The target is a bacterial DUF2442 domain-containing protein.

Target sequence: MGILALSADERVRDVRVSEDTLMVDLMDGRTISVPLVWYPRLFGGTAKQRSNWKVCAAGYGIHWPDLDEDLSTEGLLRGAPAPARSARRLTIRSRQRRKAR

Starting antibody Fv, with heavy (HC) and light (LC) chains each numbered sequentially: VH: QVQLVQSGAEVKKPGSSVKVSCKASGGTFSYGLLSWVRQAPGQGLEYLGWIFINFGVTKYNEKFKGRVTITADKSTSTAYMELSSLRSEDTAVYYCARPGSSSDGDDNPFRYWGQGTMVTVSS VL: DVVMTQSPLSLPVTLGQPASISCRSSQSLLLGNGNSALYWFQQRPGQSPRRLIYKASNRASGVPDRFSGSGSGTDFTLKISRVEAEDVGVYYCMQDWDMPMTFGQGTKLEIK

Here is the predicted structure of the unmutated complex.
Amino acid sequence: MGILALSADERVRDVRVSEDTLMVDLMDGRTISVPLVWYPRLFGGTAKQRSNWKVCAAGYGIHWPDLDEDLSTEGLLRGAPAPARSARRLTIRSRQRRKAR
Amino acid sequence: QVQLVQSGAEVKKPGSSVKVSCKASGGTFSYGLLSWVRQAPGQGLEYLGWIFINFGVTKYNEKFKGRVTITADKSTSTAYMELSSLRSEDTAVYYCARPGSSSDGDDNPFRYWGQGTMVTVSS
Amino acid sequence: DVVMTQSPLSLPVTLGQPASISCRSSQSLLLGNGNSALYWFQQRPGQSPRRLIYKASNRASGVPDRFSGSGSGTDFTLKISRVEAEDVGVYYCMQDWDMPMTFGQGTKLEIK
């Protein structure tokens, strides 16, 4: 999908995961950037586990088999972080240590 | 060993509604994707829609014009599909299905299937 | 909707002989990474469907190596190199490229 999309298309084009950021490119040219700490299973994974993602749900989802995590593009666009119980453990001053991951 | 166990067969009258349940066991109930598919007697498979359970986000096959509602209850690991304004052509076996929750090298969106629930719509 | 067309719809085969099922989509299923969003399922009599092939050519875990898939874009093939009695059933292709996900009509494989 090119940058000049004529209408919204929320299907995943590409995904990039850094130590602190999840970036998702959509087929319509938009890019969503969210804090990785919003998704504790992703945040707690290694770089290799985070990079092993797969598109699902006819392009509307992302699945991480090593971390048993599924995120929808609609959910990411709404800014809907993981369930409150999980997110509460990883508040702003998270215990991000320089552990091997 | 994920298992999807569905509710029992139902006989319904035209114009009514049916709600089929799908309880997951034997693994982490995904916070992600679960789908519903149906099969009319002697016919092929037809996709109804999905839910991303963690977000509560749904998307439906537009053929059903808003007659399908998919929900989930995380506390009981149970998903539901409700079909309203039933017609005789809605007579079918209804399946829930989901992808795998482990890294087995299998990238199939329908790794696990429920046993099916027969819904018969007749006067 | 993406239309999936299977051929043949009925496939009688002698035990031990090869079988081949064609699936064609109304539009390309090609993804940006070169894979195709095309899947094959088997449904034995009286059972729920089960997965066989993902992304056109990859055997799912536990599927015998006599099953293989090929093709890209719009034209796909499922092959069984040597049909066994347990292979009786209906075979479906499915696309996961766009919503709604759609299936082929099914190919009923029977032993002659």

All structures and outcomes here come from computational prediction, and none was measured in an assay.

## Round 1: HC F52N

HC F52N, in CDR-H2, sharply reduced predicted binding. The phenylalanine had rested against target C56, A57, G61, D70, L71 and S72, a patch made mostly of strand residues. With asparagine the complex could not be modelled reliably, so the likely explanation, that a small polar amide cannot cover this surface, rests on the old contacts alone. The starting design remained the current lead.

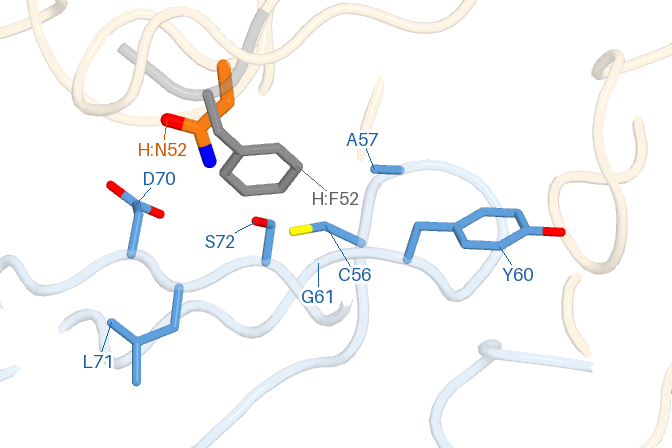
HC F52N beside target C56, A57, G61 and D70 to S72, with the old side chain gray, the new one orange and target residues blue. Only one of the repeated predictions is pictured each time, with dashes for its possible hydrogen bonds; the text follows the consensus of the predictions, so the two can differ.

## Round 2: HC S103T/LC M101D

Computed binding fell steeply with HC S103T/LC M101D, and the pair was dropped. HC S103 in CDR-H3 had only grazed target P65 and D66, whereas LC M101 in CDR-L3 had packed against target A57 and A58. The variant gave no dependable pose. Putting a carboxylate against those alanines seems the likelier cost, but neither substitution was tried alone.

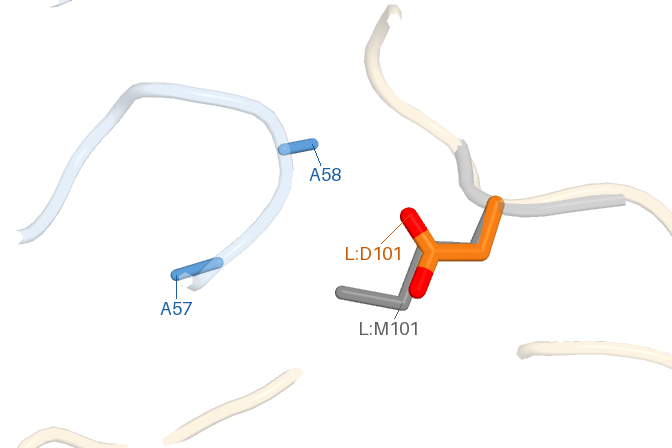
LC M101D near target A57 and A58, with the variant laid onto the earlier design's pose.

## Round 3: HC F52L

HC F52L gave a much lower predicted affinity and was discarded. Leucine kept the position hydrophobic, yet the binder could no longer be placed with confidence. Hydrophobicity alone was apparently insufficient: a shorter, branched side chain may not replace the flat face that phenylalanine had presented around target G61.

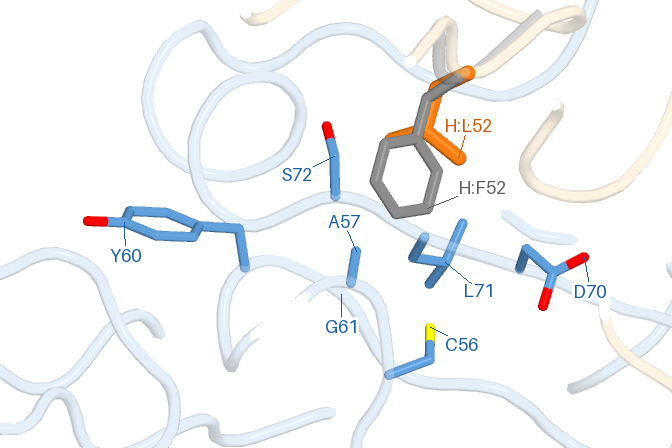
HC F52L superposed on the earlier design's pose, among target C56, A57, G61 and D70 to S72.

## Round 4: HC F52H

With HC F52H, predicted binding was greatly reduced, so phenylalanine stayed. There was no trustworthy model from which to read new contacts. Histidine is flat and aromatic, but its ring is smaller and more polar, which probably suited the patch around target A57 and L71 poorly.

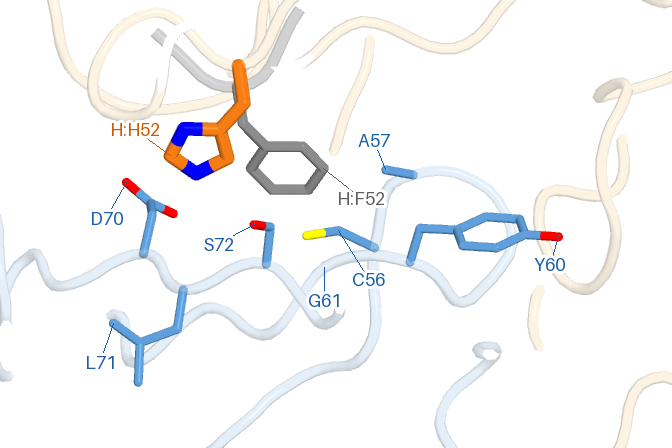
HC F52H with target C56, A57, Y60, G61 and D70 to S72.

## Round 5: HC F55E

HC F55E, in CDR-H2, improved predicted binding by a wide margin and entered the current lead. The phenylalanine had touched target Y39, L71, S72, G75 and A80. Glutamate kept the packing against L71 and S72 and formed hydrogen bonds to both the backbone and the side chain of S72. This part of the target strand seems to reward a well-placed hydrogen-bond acceptor more than broad nonpolar coverage.

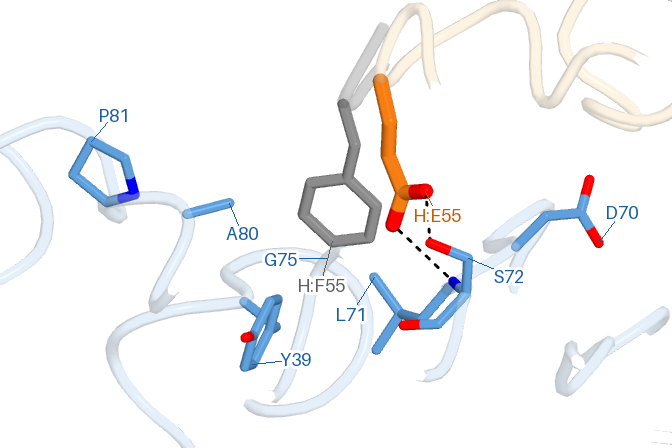
HC F55E amid target Y39, L71, S72, G75 and A80.

## Round 6: LC D98E

LC D98E, in CDR-L3, left predicted binding essentially unchanged and was not kept. The aspartate had made a salt bridge with target R11 and a hydrogen bond to target Y60, while the longer glutamate only brushed target R11 and A58. The contacts do not explain why that loss cost so little.

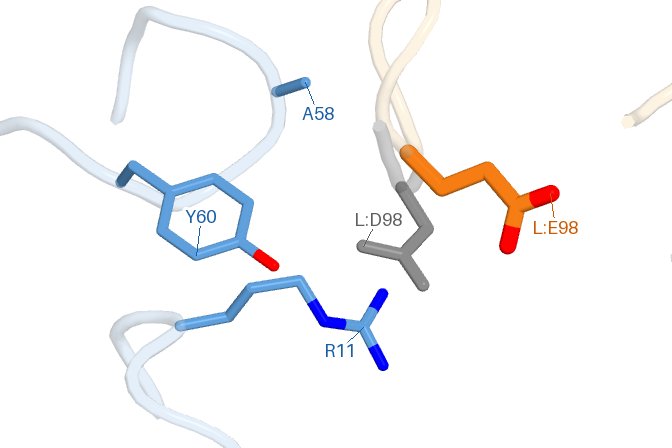
LC D98E next to target R11, A58 and Y60.

## Round 7: HC F52Y

Predicted affinity held about level with HC F52Y, and the current lead stood. Tyrosine still lay against target A57, G61, D70 and S72, though no longer against C56 or L71. Elsewhere, HC D107 gained packing and a hydrogen bond with target H63, and LC K55 came close to the like charge of target K54. Set beside asparagine, leucine and histidine, this suggested that HC position 52 needs a six-membered aromatic ring.

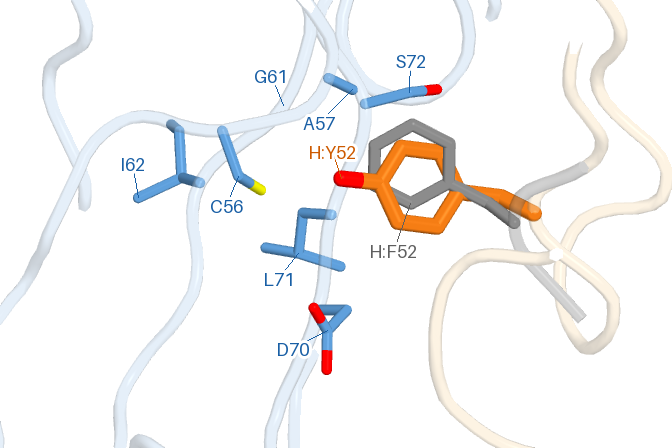
HC F52Y against target C56, A57, G61 and D70 to S72.

## Round 8: HC L33F/S101N

HC L33F/S101N made no real difference to computed binding and was set aside. In CDR-H1, the leucine had touched target A57, and phenylalanine reached C56, G61 and D70 as well. However, the pose shifted and HC F52 lost target C56, A57 and G61, so one ring may simply have taken over surface from the other. In CDR-H3, HC position 101 swapped a glancing contact with target P65 for one with D68.

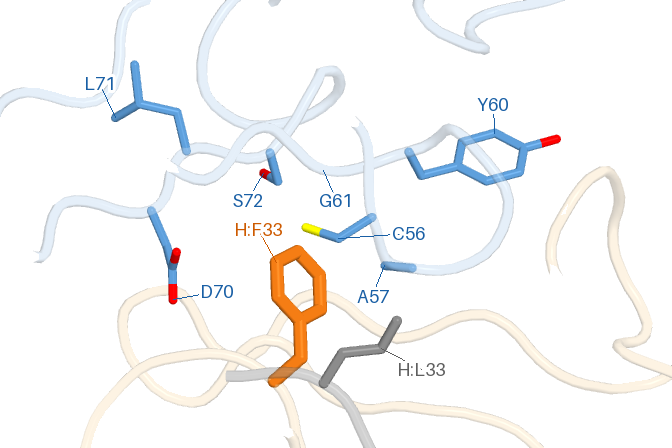
HC L33F alongside target C56, A57, G61 and D70.

## Round 9: HC T28S

HC T28S, in CDR-H1, was expected neither to help nor to hurt appreciably. Serine made a hydrogen bond to target D68 just as threonine had, implying that the extra methyl group contributed little. The current lead kept threonine.

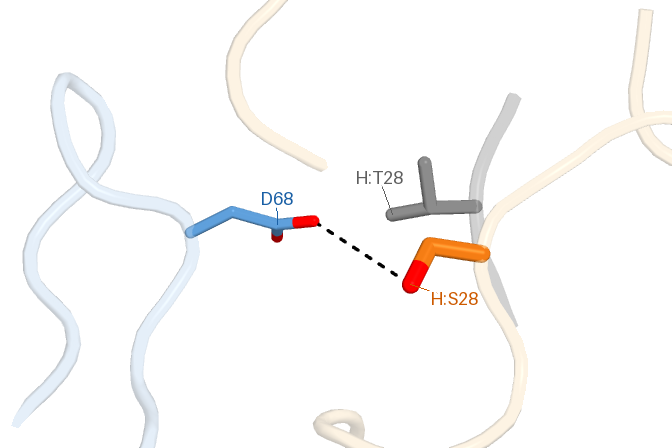
HC T28S and target D68.

## Round 10: HC E55N/V57T

Predicted affinity was lower with HC E55N/V57T, and neither CDR-H2 substitution was retained. Asparagine made only slight contact with target S72, losing the glutamate's hydrogen bonds and its packing against target L71. Threonine traded the valine's contact with target E74 for a hydrogen bond to S72, and the HC L33 backbone gained one to target D70. These new bonds apparently did not make up for the losses, although the cost cannot be assigned to either substitution alone.

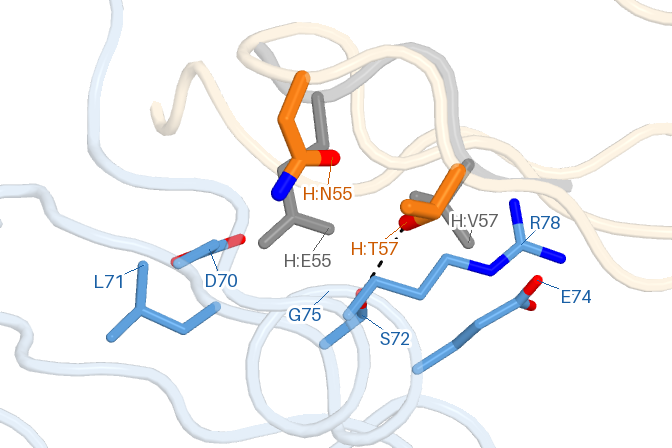
HC E55N/V57T near target D70, L71, S72 and E74.

## Round 11: HC L33S/S102R

Computed binding went up with HC L33S/S102R, and both substitutions joined the current lead. In CDR-H3, HC S102 had sat against target P65, and arginine instead formed a salt bridge with the neighbouring D66. Serine at HC position 33 gave up the leucine's contact with target A57 and had no consistent partner in this model. HC D107 gained packing and a hydrogen bond with target H63, while HC F52 lost target C56. The charge pair on the target loop is a plausible source of the gain, but it was not tested separately.

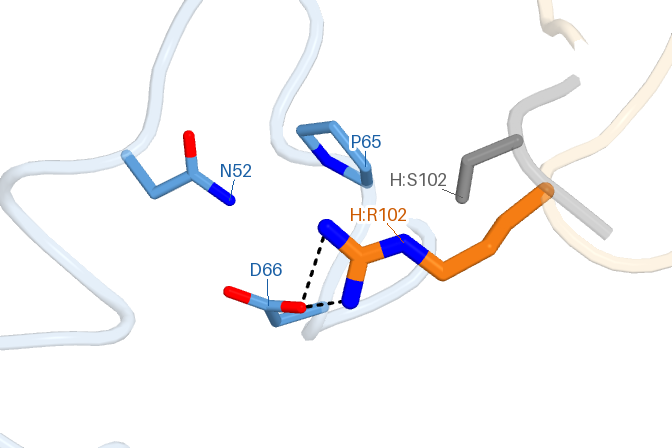
HC S102R by target N52, P65 and D66, with the old binder laid onto the new pose.

## Round 12: HC Y31N/K59M

After HC Y31N/K59M, predicted binding was about the same, so the pair was not carried forward. In CDR-H1, asparagine preserved the tyrosine's packing against target D68 and added hydrogen bonds to target R41 and D68. In CDR-H2, methionine lay against target Y60 as lysine had, suggesting that this contact depends more on the aliphatic chain than on the charge. LC K55 also approached target K54, and that repulsion may have offset the new bonds.

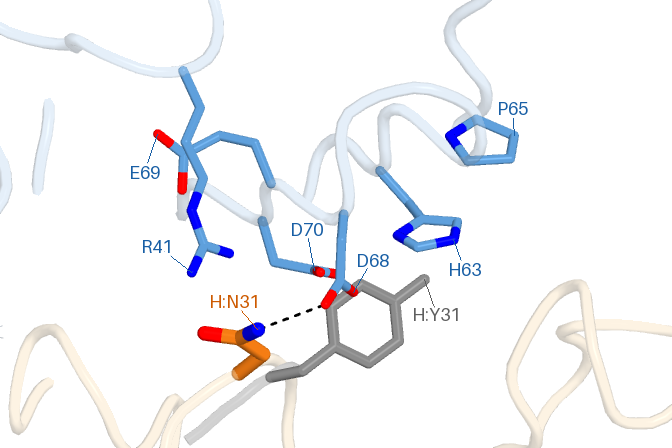
HC Y31N with target R41, D68, E69 and D70.

## Round 13: HC E55T/V57Q

HC E55T/V57Q lowered predicted affinity drastically and was rejected. In the current lead, HC E55 was hydrogen-bonded to target S72 and HC V57 rested on target E74, but the variant had no reliable placement for comparison. Threonine may be too short to reproduce the glutamate's bonds, though glutamine could also have contributed to the loss.

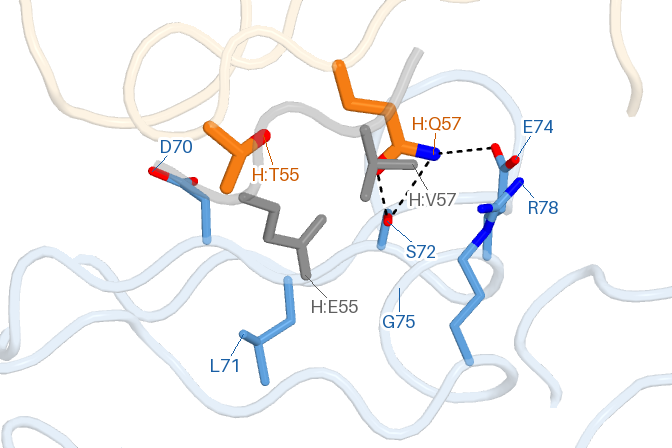
HC E55T/V57Q beside target L71, S72, E74 and G75.

## Round 14: HC G32R

Predicted binding improved with HC G32R, in CDR-H1, which was added to the current lead. Glycine had scarcely reached target D70. Arginine packed against target H63, D68 and D70 and formed salt bridges with both aspartates. Around it, HC T28 regained its hydrogen bond to target D68, and HC Y31 gained packing against target E69 and a backbone-to-backbone hydrogen bond with D70. A long, positive side chain probably both complemented this acidic strand and helped seat the loop along it.

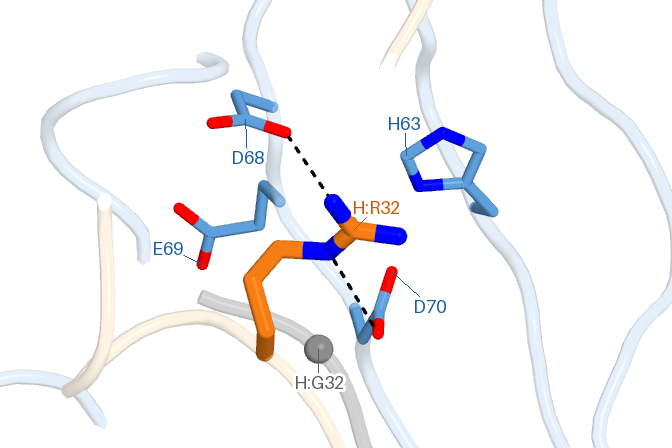
HC G32R facing target H63, D68, E69 and D70.

## Round 15: HC V57E

With HC V57E, computed binding went down, and valine was retained. The valine had touched only target E74, in a helix. Glutamate packed against target E74, G75 and R78 and made a salt bridge with R78, but it also brought its negative charge close to E74. A hydrogen bond that HC S33 had by then formed with target D70 was lost. The repulsion and the lost bond probably outweighed the new salt bridge.

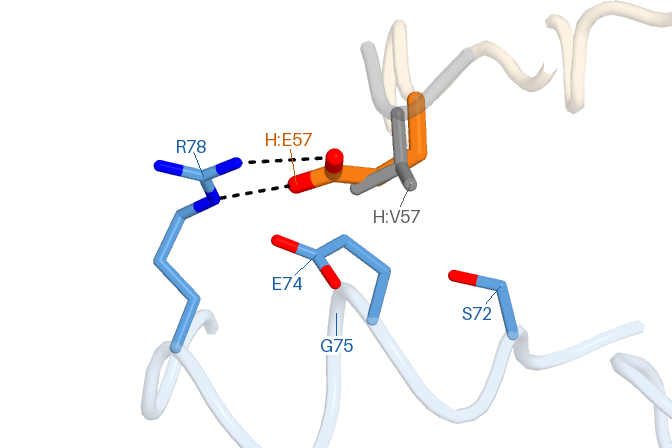
HC V57E among target S72, E74, G75 and R78.

## The final design

The best design overall was the one from round 14. It carried HC G32R/L33S/F55E/S102R with an unaltered LC, and its predicted binding was far better than that of the start, with a confidently modelled interface.

Final sequences: VH: QVQLVQSGAEVKKPGSSVKVSCKASGGTFSYRSLSWVRQAPGQGLEYLGWIFINEGVTKYNEKFKGRVTITADKSTSTAYMELSSLRSEDTAVYYCARPGSRSDGDDNPFRYWGQGTMVTVSS VL: DVVMTQSPLSLPVTLGQPASISCRSSQSLLLGNGNSALYWFQQRPGQSPRRLIYKASNRASGVPDRFSGSGSGTDFTLKISRVEAEDVGVYYCMQDWDMPMTFGQGTKLEIK

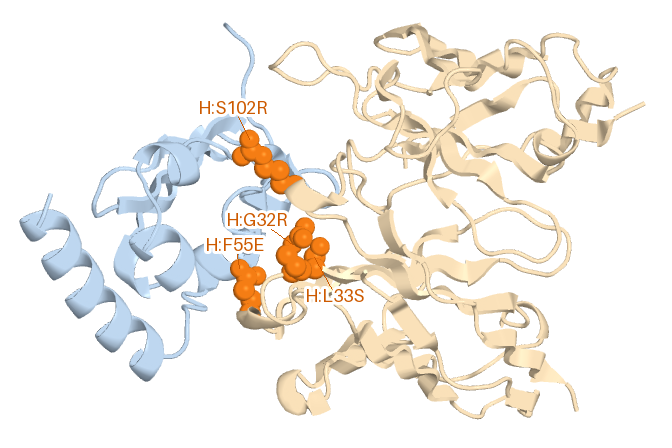
The whole final complex, with the target pale blue, the binder pale orange and the side chains that differ from the start as orange spheres.

## What this target wants from a binder

In CDR-H2, the predictions favor phenylalanine or tyrosine at HC 52, over target A57 and G61, and glutamate at HC 55 to accept hydrogen bonds from target S72. Opposite the target's acidic stretch they favor positive charge: arginine at HC 32 for D68 and D70, and probably at HC 102 for D66, although that was tested only together with serine at HC 33. HC W50 and CDR-L3 complete the modelled interface around target R11, A57, A58 and Y60, where LC 101 is probably best left nonpolar.

The predictions disfavor smaller or non-aromatic residues at HC 52, an acid at HC 57 beside target E74, and replacing HC E55 and V57 together with neutral polar residues. Extra contacts alone are not expected to help when they displace a neighbour or bring like charges together.